# Side-chain replacements in a minibinder designed against a RidA family protein

The target was a RidA family protein with the sequence: MRRLIGSGAPWEAQVGYSRAVRVGNVVQVAGTTATVNGAVVGVNDAYEQTRVALEIIRAALEDAGARLEDVVRTRMFVTDIARWEEVGRAHGEVFGDIRPAATMVQVAGLIDPAHLVEIEAEAIVS

The starting design was a 93-residue minibinder: GLKLGDTIKKRYNGAELTLDLNSQGYYRVTLFAHKNPEKAKEVFEILKKEYKDYIDEELTYNVLGYAVFYVKDEEIARKLYERIVELYKKIVQ

Folding the sequences together gives this model.
């Protein structure tokens, strides 16, 4: 069974994507940034943007019937890899006991120039 | 004074309340109450009005259980931190 989890964001319908997709026990959470009401929060603060993105991911997982403890994979797309310790600290505060497989890589850019990090996650519900 | 890298932290009823200084010279007062997002929003709206003249309204935000205030003045930030701790305790009782 395939479930689409939406957030109500206008881009979801226009671009054709979901906040999350659940197939059976697997949940895929779309790339998430620290965007609140169309604006970037935590400007120039990679730690803060990571914490906010992960909280939004938590809510999407819960809407899909999953929990943070079910997360097996994270991918963190950053605009400045030299700031990895800020991003890693925030990730570790959330996942320190869960320890998903994780990737952090620098990308040439994210949709808004103020985005410092975008995070996607995969969960497997037992 | 509070220095970069220092965090004052308190936990209450499953929520985390912090005061720190960021690299841009702002003091951040944070309530993280992921199990009570409605209460976090209530706290946010009350204190946003109460501290309107002291907070940076562009940087200050609420999302889900996360309420974050940005303040330039350390004494005000410390008062806001004590206020947010007291208010959250009252609201969740």
């Amino acid at each position: 069974m395939r479930r689409l989890i939406g957030s109500g964001a206008p881009w979801e319908a226009q671009v054709g994507y979901s906040r999350a997709v659940r197939v059976g026990n697997v949940v895929q959470v779309a790339g998430t940034t620290a965007t609140v009401n169309g604006a970037v929060v935590g400007v120039n603060d990679a730690y803060e943007q990571t914490r906010v993105a992960l909280e939004i991911i938590r809510a999407a997982l819960e809407d899909a019937g999953a929990r943070l403890e079910d997360v097996v994979r994270t991918r963190m797309f950053v605009t400045d890899i030299a700031r990895w310790e800020e991003v890693g600290r925030a990730h570790g505060e959330v996942f320190g006991d869960i320890r998903p497989a994780a990737t952090m890589v620098q990308v040439a850019g994210l949709i808004d120039p103020a985005h410092l990090v975008e995070i996607e996650a995969e969960a497997i519900v037992s | 004074g509070l220095k970069l890298g220092d965090t004052i932290k308190k936990r209450y009823n499953g929520a985390e309340l912090t005061l720190d200084l960021n690299s841009q010279g702002y003091y951040r007062v944070t309530l993280f109450a992921h199990k009570n997002p409605e209460k976090a929003k209530e706290v946010f709206e009350i204190l946003k009005k109460e501290y309107k003249d002291y907070i940076d309204e562009e940087l200050t935000y609420n999302v889900l259980g996360y309420a974050v205030f940005y303040v330039k003045d350390e004494e005000i930030a410390r008062k806001l931190y004590e206020r947010i701790v007291e208010l959250y305790k009252k609201i969740v009782q």

The site combined a charged helical surface with neighbouring loops. Target Glu48, Arg51, Glu55 and Arg58 formed a row of alternating charges, with Asp45, Tyr47, Glu86 and Arg89 extending the polar surface. Target Val36, Val41, Val52 and Ile56 offered a hydrophobic patch. The binder faced the site with its β-strands and their connecting loops.

All statements about binding rest on computed assessments of predicted structures, and nothing was measured. Each trial made one replacement in the current lead, meaning the best design up to that point.

(1) Incorporating Arg28→Tyr in the binder's third strand was predicted to reduce affinity. The arginine had formed salt bridges with target Asp45 and Glu48, whereas the variant could not be placed reliably on the target. A neutral ring probably could not substitute for a positive charge beside these carboxylates.

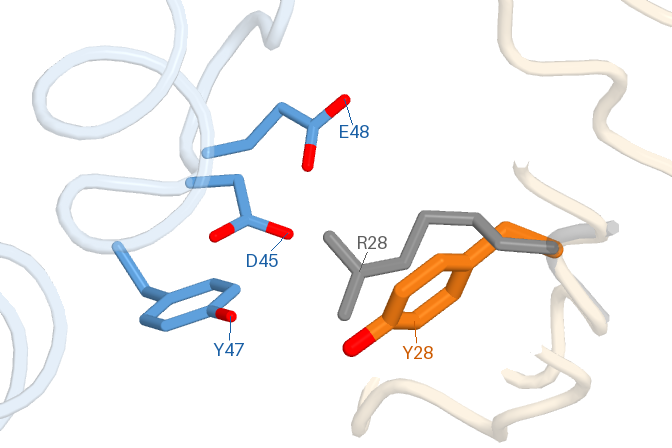
Arg28→Tyr is laid onto the earlier design's pose, with the old side chain in gray, the new one in orange, and target Asp45, Tyr47 and Glu48 in blue. In every panel, a dashed line is a polar contact in that particular model; the discussion ignores those that don't recur across predictions.

(2) Predicted binding by the Phe32→Trp variant trailed that of the current lead. Phe32, also in the third strand, had rested against target Glu55. No dependable binding arrangement emerged with tryptophan, which kept the aromatic character but may have been too bulky to lie against the helix.

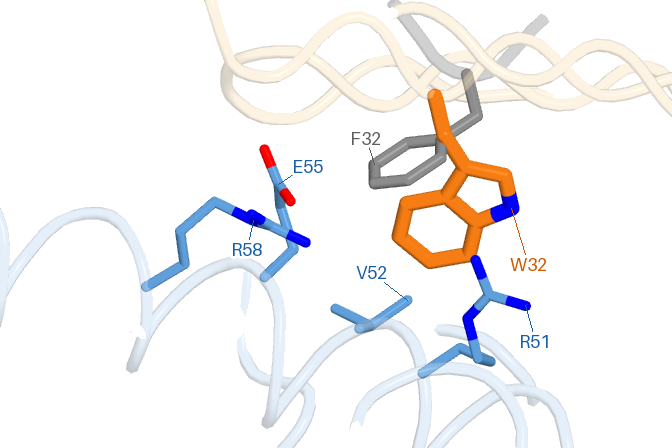
Phe32→Trp is shown with target Arg51, Val52, Glu55 and Arg58.

(3) If tested, His34→Tyr was expected to come out behind the current lead. The histidine, in a binder loop, had lain against target Arg58. Although tyrosine can stack on arginine, the variant's placement was uncertain, and no contact could be identified to explain the loss.

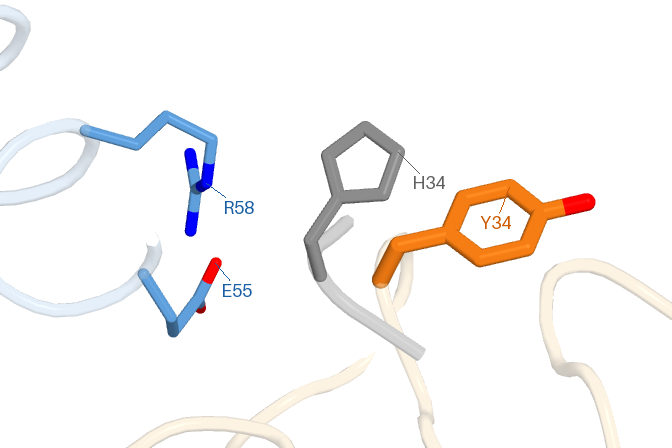
His34→Tyr is shown beside target Glu55 and Arg58.

(4) Computationally, the binder carrying Tyr61→Gln bound less favorably than the current lead. From the fourth strand, the tyrosine had contacted target Val41, Glu48 and Val52 and hydrogen-bonded to Glu48. The variant gave no trustworthy complex. Glutamine can form hydrogen bonds, but it presumably lacked the broad nonpolar face needed to cover the valines.

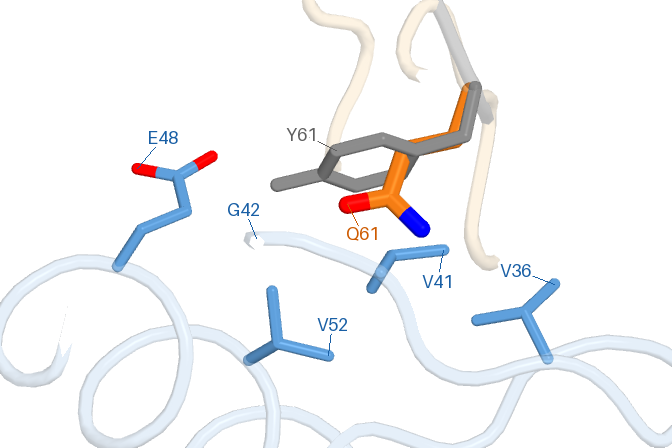
Tyr61→Gln is overlaid on the earlier design's pose, near target Val41, Glu48 and Val52.

(5) Introducing His34→Gly lowered the predicted affinity. Glycine removed the side chain that had met target Arg58, and the binding mode became uncertain. Both the lost contact and a more flexible loop could have contributed.

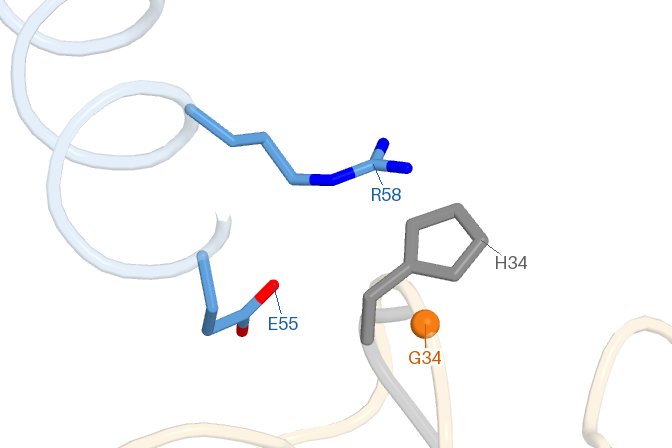
His34→Gly is shown with target Glu55 and Arg58.

(6) Modelled binding by the Asn22→Arg variant fell short of that of the current lead. Asn22, in the binder's second strand, had only grazed target Asp45. Arginine might have paired with that carboxylate, but no reliable complex was obtained. Its length, or repulsion from nearby target Arg89, may have interfered.

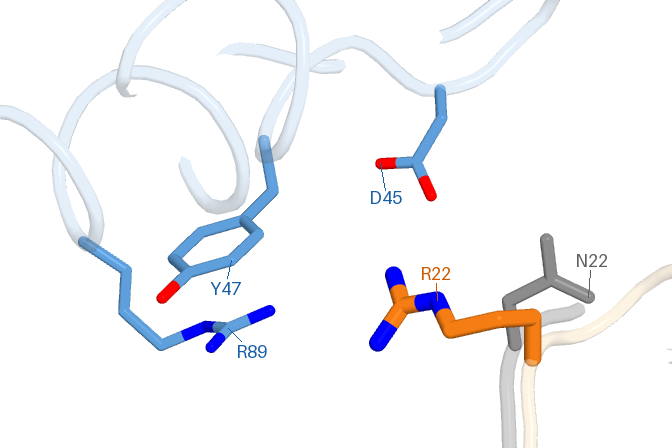
Asn22→Arg is laid onto the earlier design's pose, with target Asp45, Tyr47 and Arg89.

(7) In a test, His34→Arg was expected to finish ahead of the current lead, and it was carried forward. Arginine kept the contact with target Arg58, despite their like charges, and added a salt bridge to target Glu55. That pairing, unavailable to tyrosine or glycine, plausibly explained the gain, although the whole binder also shifted. Binder Asp20 now formed a salt bridge with target Arg89, Asn22 hydrogen-bonded to target Asp45, and Arg28 met target Tyr47. In exchange, binder Val63, Leu64 and Tyr66 lost contact with target Ile56, Ala59 and Val52, respectively.

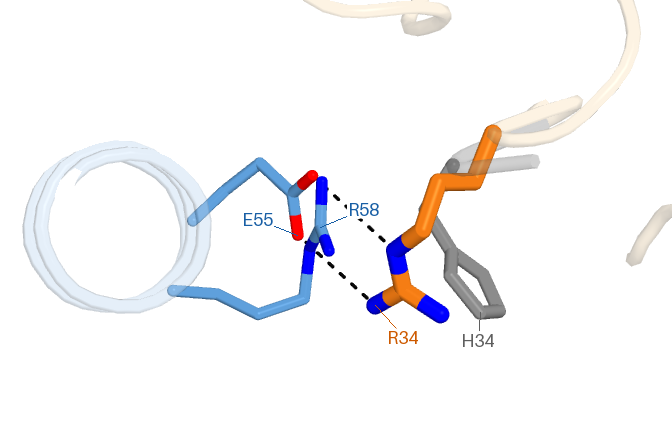
His34→Arg is shown next to target Glu55 and Arg58.

(8) In the calculations, the binder carrying Tyr66→Gln bound far less favorably than the current lead. The tyrosine, in the fifth strand, had lain against target Arg51 and Glu55, and the variant had no well-defined position on the target. Glutamine offered neither a ring nor a charge, which probably left it little hold on this part of the helix.

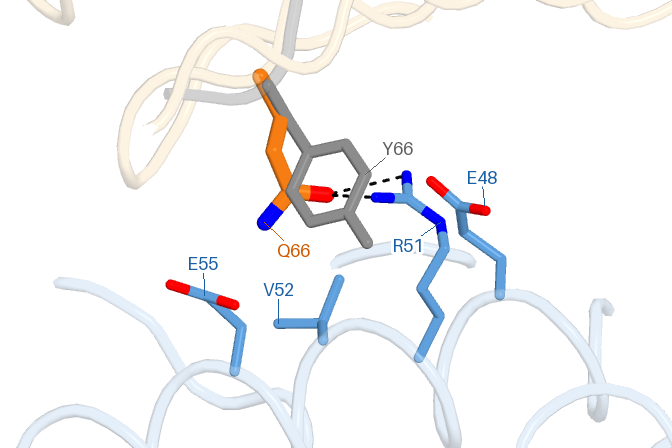
Tyr66→Gln is shown with target Glu48, Arg51, Val52 and Glu55.

(9) Incorporating Tyr66→Arg was predicted to weaken binding. The arginine formed a salt bridge with target Glu48 and still touched target Arg51, but this brought like charges together. Binder Thr30 lost its hydrogen bond to target Arg51, and binder Leu64 lost contact with target Ile56. These costs apparently outweighed both the new bridge and the separation of binder Arg28 from target Arg51.

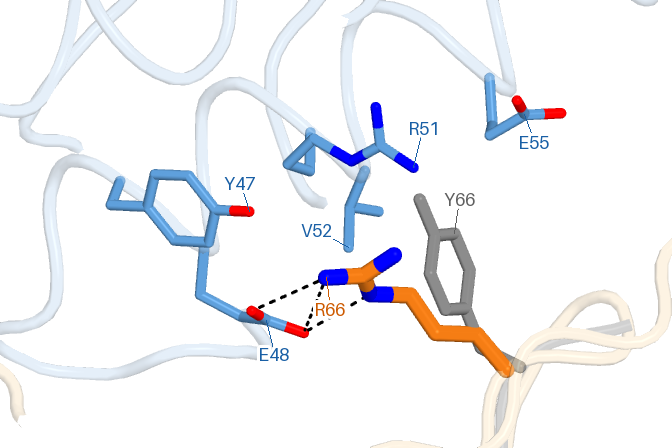
Tyr66→Arg is shown among target Glu48, Arg51 and Glu55.

(10) Predicted binding by the Asp20→Glu variant surpassed that of the current lead, and the replacement was kept alongside Arg34. This second-strand position formed a salt bridge with target Arg89 both before and after, so the contacts alone did not explain the improvement. The extra methylene group may have let the charges pair with less strain.

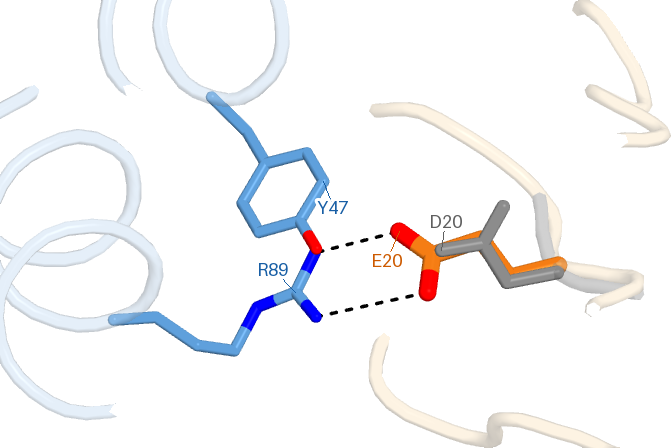
Asp20→Glu is shown with target Tyr47 and Arg89.

(11) If tested, Tyr70→Ala was expected to fall far behind the current lead. Tyr70, in the binder's fifth strand, had hydrogen-bonded to target Asp45, and without it no convincing complex was predicted. Alanine removed the ring and hydroxyl together, so this trial could not separate their contributions.

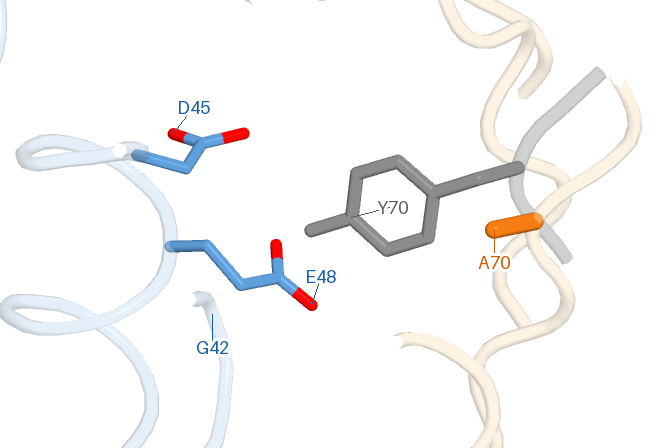
Tyr70→Ala is shown near target Gly42, Asp45 and Glu48.

(12) Computationally, the binder carrying Tyr66→Arg, now combined with Glu20, bound more favorably than the current lead and took its place. Arg66 again paired with target Glu48 and lay against target Arg51, from which binder Arg28 and Thr30 drew away. This time binder Leu64 kept its contact with target Ile56, while binder Arg28, Tyr61 and Val63 gained packing against target Glu48, Gly42 and Val52, respectively. Only Asp20→Glu distinguished this variant from that of trial 9, suggesting that the longer acid let the binder settle in a way that accommodated Arg66.

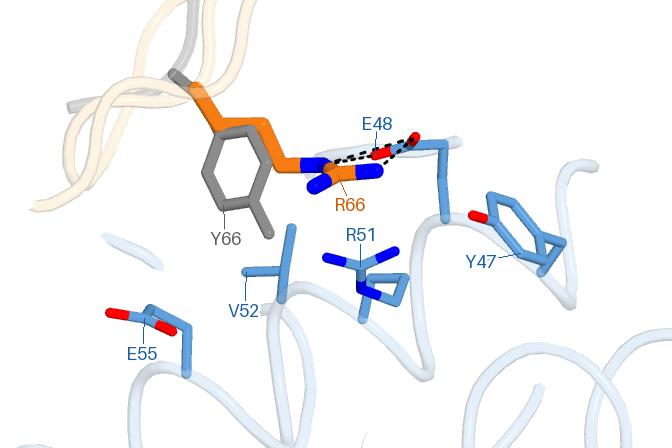
Tyr66→Arg is shown with target Tyr47, Glu48, Arg51, Val52 and Glu55.

(13) Introducing Asn62→Phe in the fourth strand reduced the computed affinity. Neither side chain made a persistent contact with the target, yet the flanking binder residues were affected: Tyr61 lost target Gly42, and Val63 lost target Val41. Adjacent side chains in a strand usually point in opposite directions, so the ring probably acted indirectly by disturbing the strand.

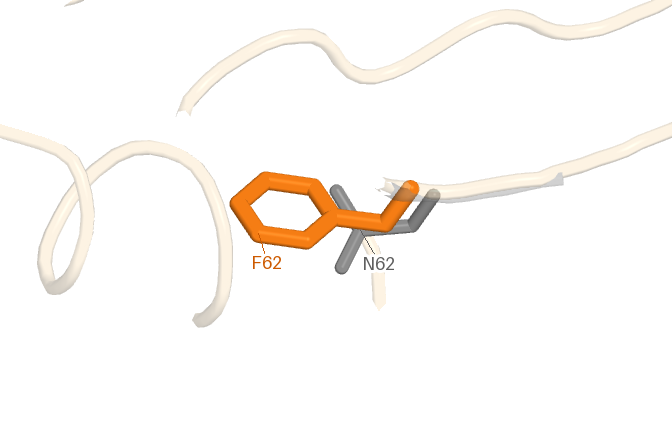
Asn62→Phe is shown with no target residue close enough to be drawn.

(14) Modelled binding by the Val63→Tyr variant lagged behind that of the current lead. The fourth-strand valine had fitted among target Val36, Val41 and Val52. Tyrosine kept only Val36 of these and reached target Ile56, while binder Tyr61 exchanged packing against target Gly42 for Glu48. The larger side chain seemed to fit the hydrophobic patch less snugly.

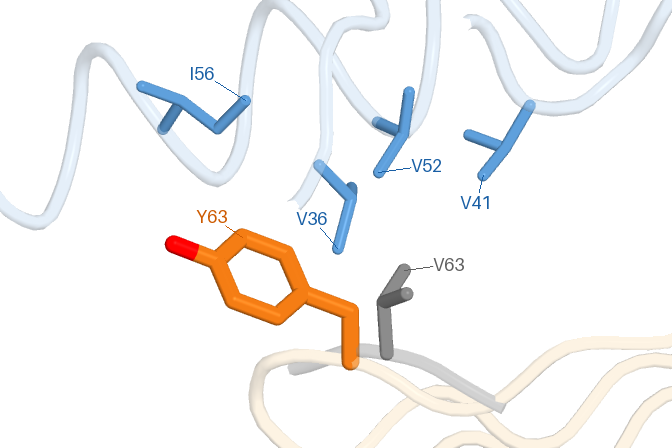
Val63→Tyr is shown with target Val36, Val41, Val52 and Ile56.

(15) In a test, Glu16→Asp was expected to come out about level with the current lead, which was retained. The second-strand glutamate had merely brushed target Arg51, and the shorter aspartate made no lasting contact. Binder Glu20 also came near the like charge of target Glu93, without evident net cost. Position 16 appeared to be peripheral.

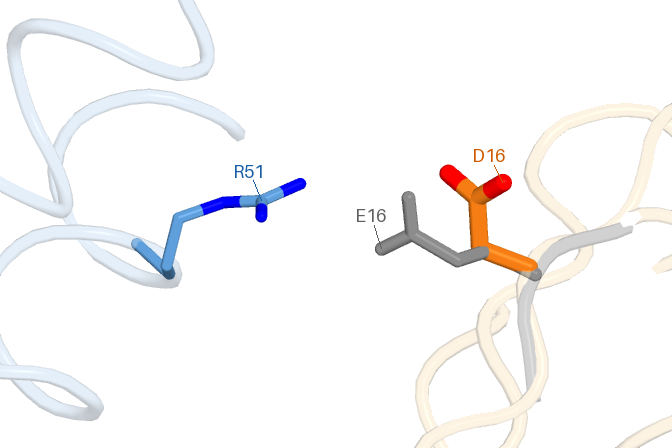
Glu16→Asp is shown with target Arg51.

(16) In the calculations, the binder carrying Asn22→Arg bound much less favorably than the current lead. Unlike in trial 6, the asparagine now had a hydrogen bond to target Asp45 to lose, which may explain the larger penalty. Once more the variant could not be positioned with confidence, consistent with a site suited to a short, neutral polar group.

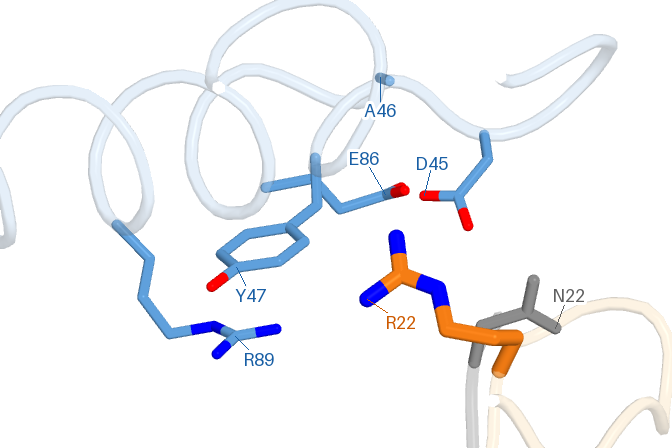
Asn22→Arg is overlaid on the earlier design's pose, near target Asp45, Tyr47, Glu86 and Arg89.

(17) Incorporating Tyr70→Phe was predicted to reduce affinity sharply. Tyrosine had both pressed against target Asp45 and hydrogen-bonded to it, whereas phenylalanine made only glancing contact with target Asp45 and Glu48. Since just the hydroxyl was removed, its hydrogen bond was the likely common cause of the large losses here and with alanine.

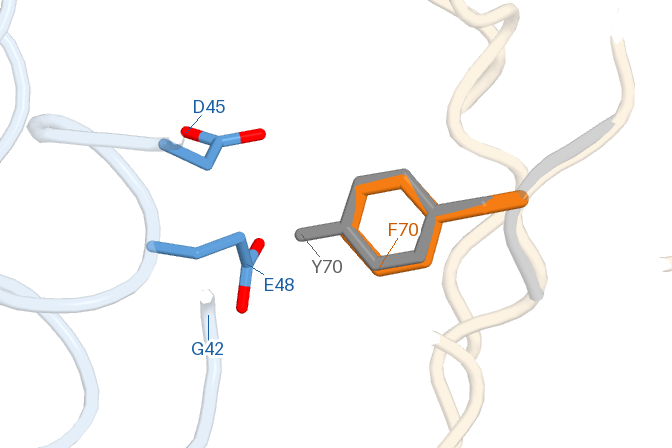
Tyr70→Phe is shown beside target Gly42, Asp45 and Glu48.

(18) Predicted binding by the Val63→Phe variant fell far below that of the current lead. Phenylalanine retained target Val36 and Val52 and added Ile56, but gave up Val41. Binder Tyr61 again traded packing against target Gly42 for Glu48. Both aromatic replacements thus loosened contact with the same target loop, suggesting that compact shape mattered more than added hydrophobic surface. The contacts did not reveal why phenylalanine cost more than tyrosine.

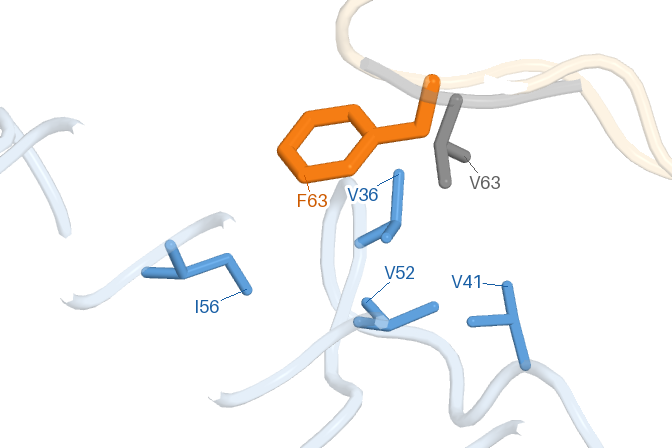
Val63→Phe is shown among target Val36, Val41, Val52 and Ile56.

(19) If tested, Phe32→Arg was expected to finish far behind the current lead. Packing against target Glu55 gave way to a salt bridge with it, but the new charge lay close to target Arg51 and Arg58. Among other changes, binder Arg34 gained a salt bridge to target Glu62 while losing its packing against Glu55, and binder Tyr61 and Val63 lost target Gly42 and Val41. Repulsion and lost packing probably outweighed the new ion pairs.

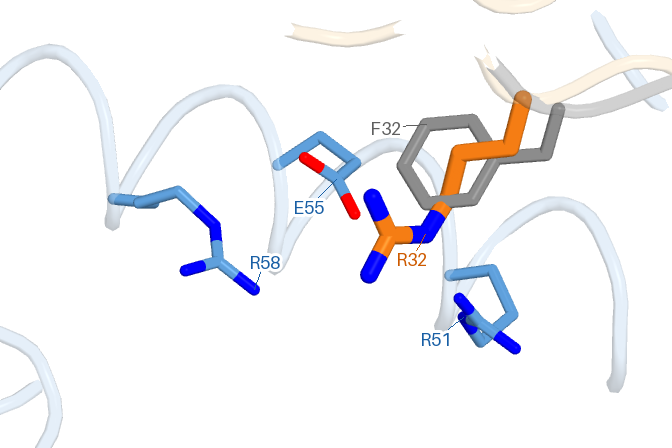
Phe32→Arg is shown with target Arg51, Glu55 and Arg58.

The best design overall came from trial 12 and carried His34→Arg, Asp20→Glu and Tyr66→Arg. Its interface was modelled with confidence, and its predicted binding was far better than that of the starting design. Its sequence was: GLKLGDTIKKRYNGAELTLELNSQGYYRVTLFARKNPEKAKEVFEILKKEYKDYIDEELTYNVLGRAVFYVKDEEIARKLYERIVELYKKIVQ

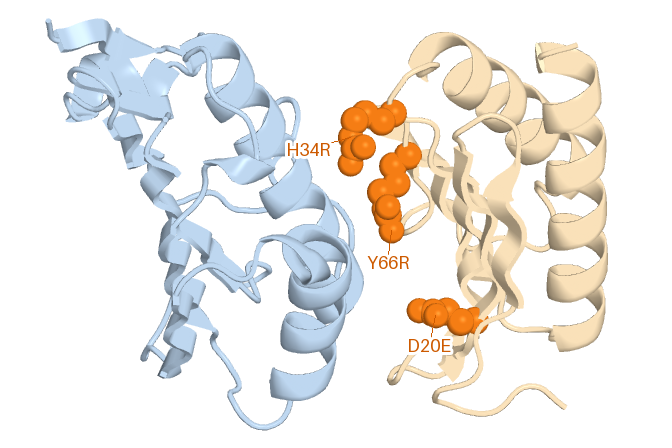
The whole final complex is shown with the target in pale blue, the binder in pale orange, and the side chains that differ from the start as orange spheres.

Overall, the predictions favored binder charges matched to their local surroundings: Glu20 opposite target Arg89, Arg28 opposite target Asp45 and Glu48, and Arg34 opposite target Glu55. Binder Arg66, facing target Glu48, was preferred to tyrosine only once Glu20 was present. They also favored hydrogen bonds to target Asp45 from binder Asn22 and the Tyr70 hydroxyl. For packing, the preferred binder residues were Phe32 against the helix, Tyr61 spanning polar and nonpolar surface, and a compact Val63 among the target's valines.

The predictions argued against aromatic rings at binder positions 62 and 63, tryptophan at 32, tyrosine at 28 or 34, glycine at 34, and glutamine at 61 or 66. They likewise disfavored arginine at 22 and 32, where the acidic partner on the target had arginine neighbours of its own.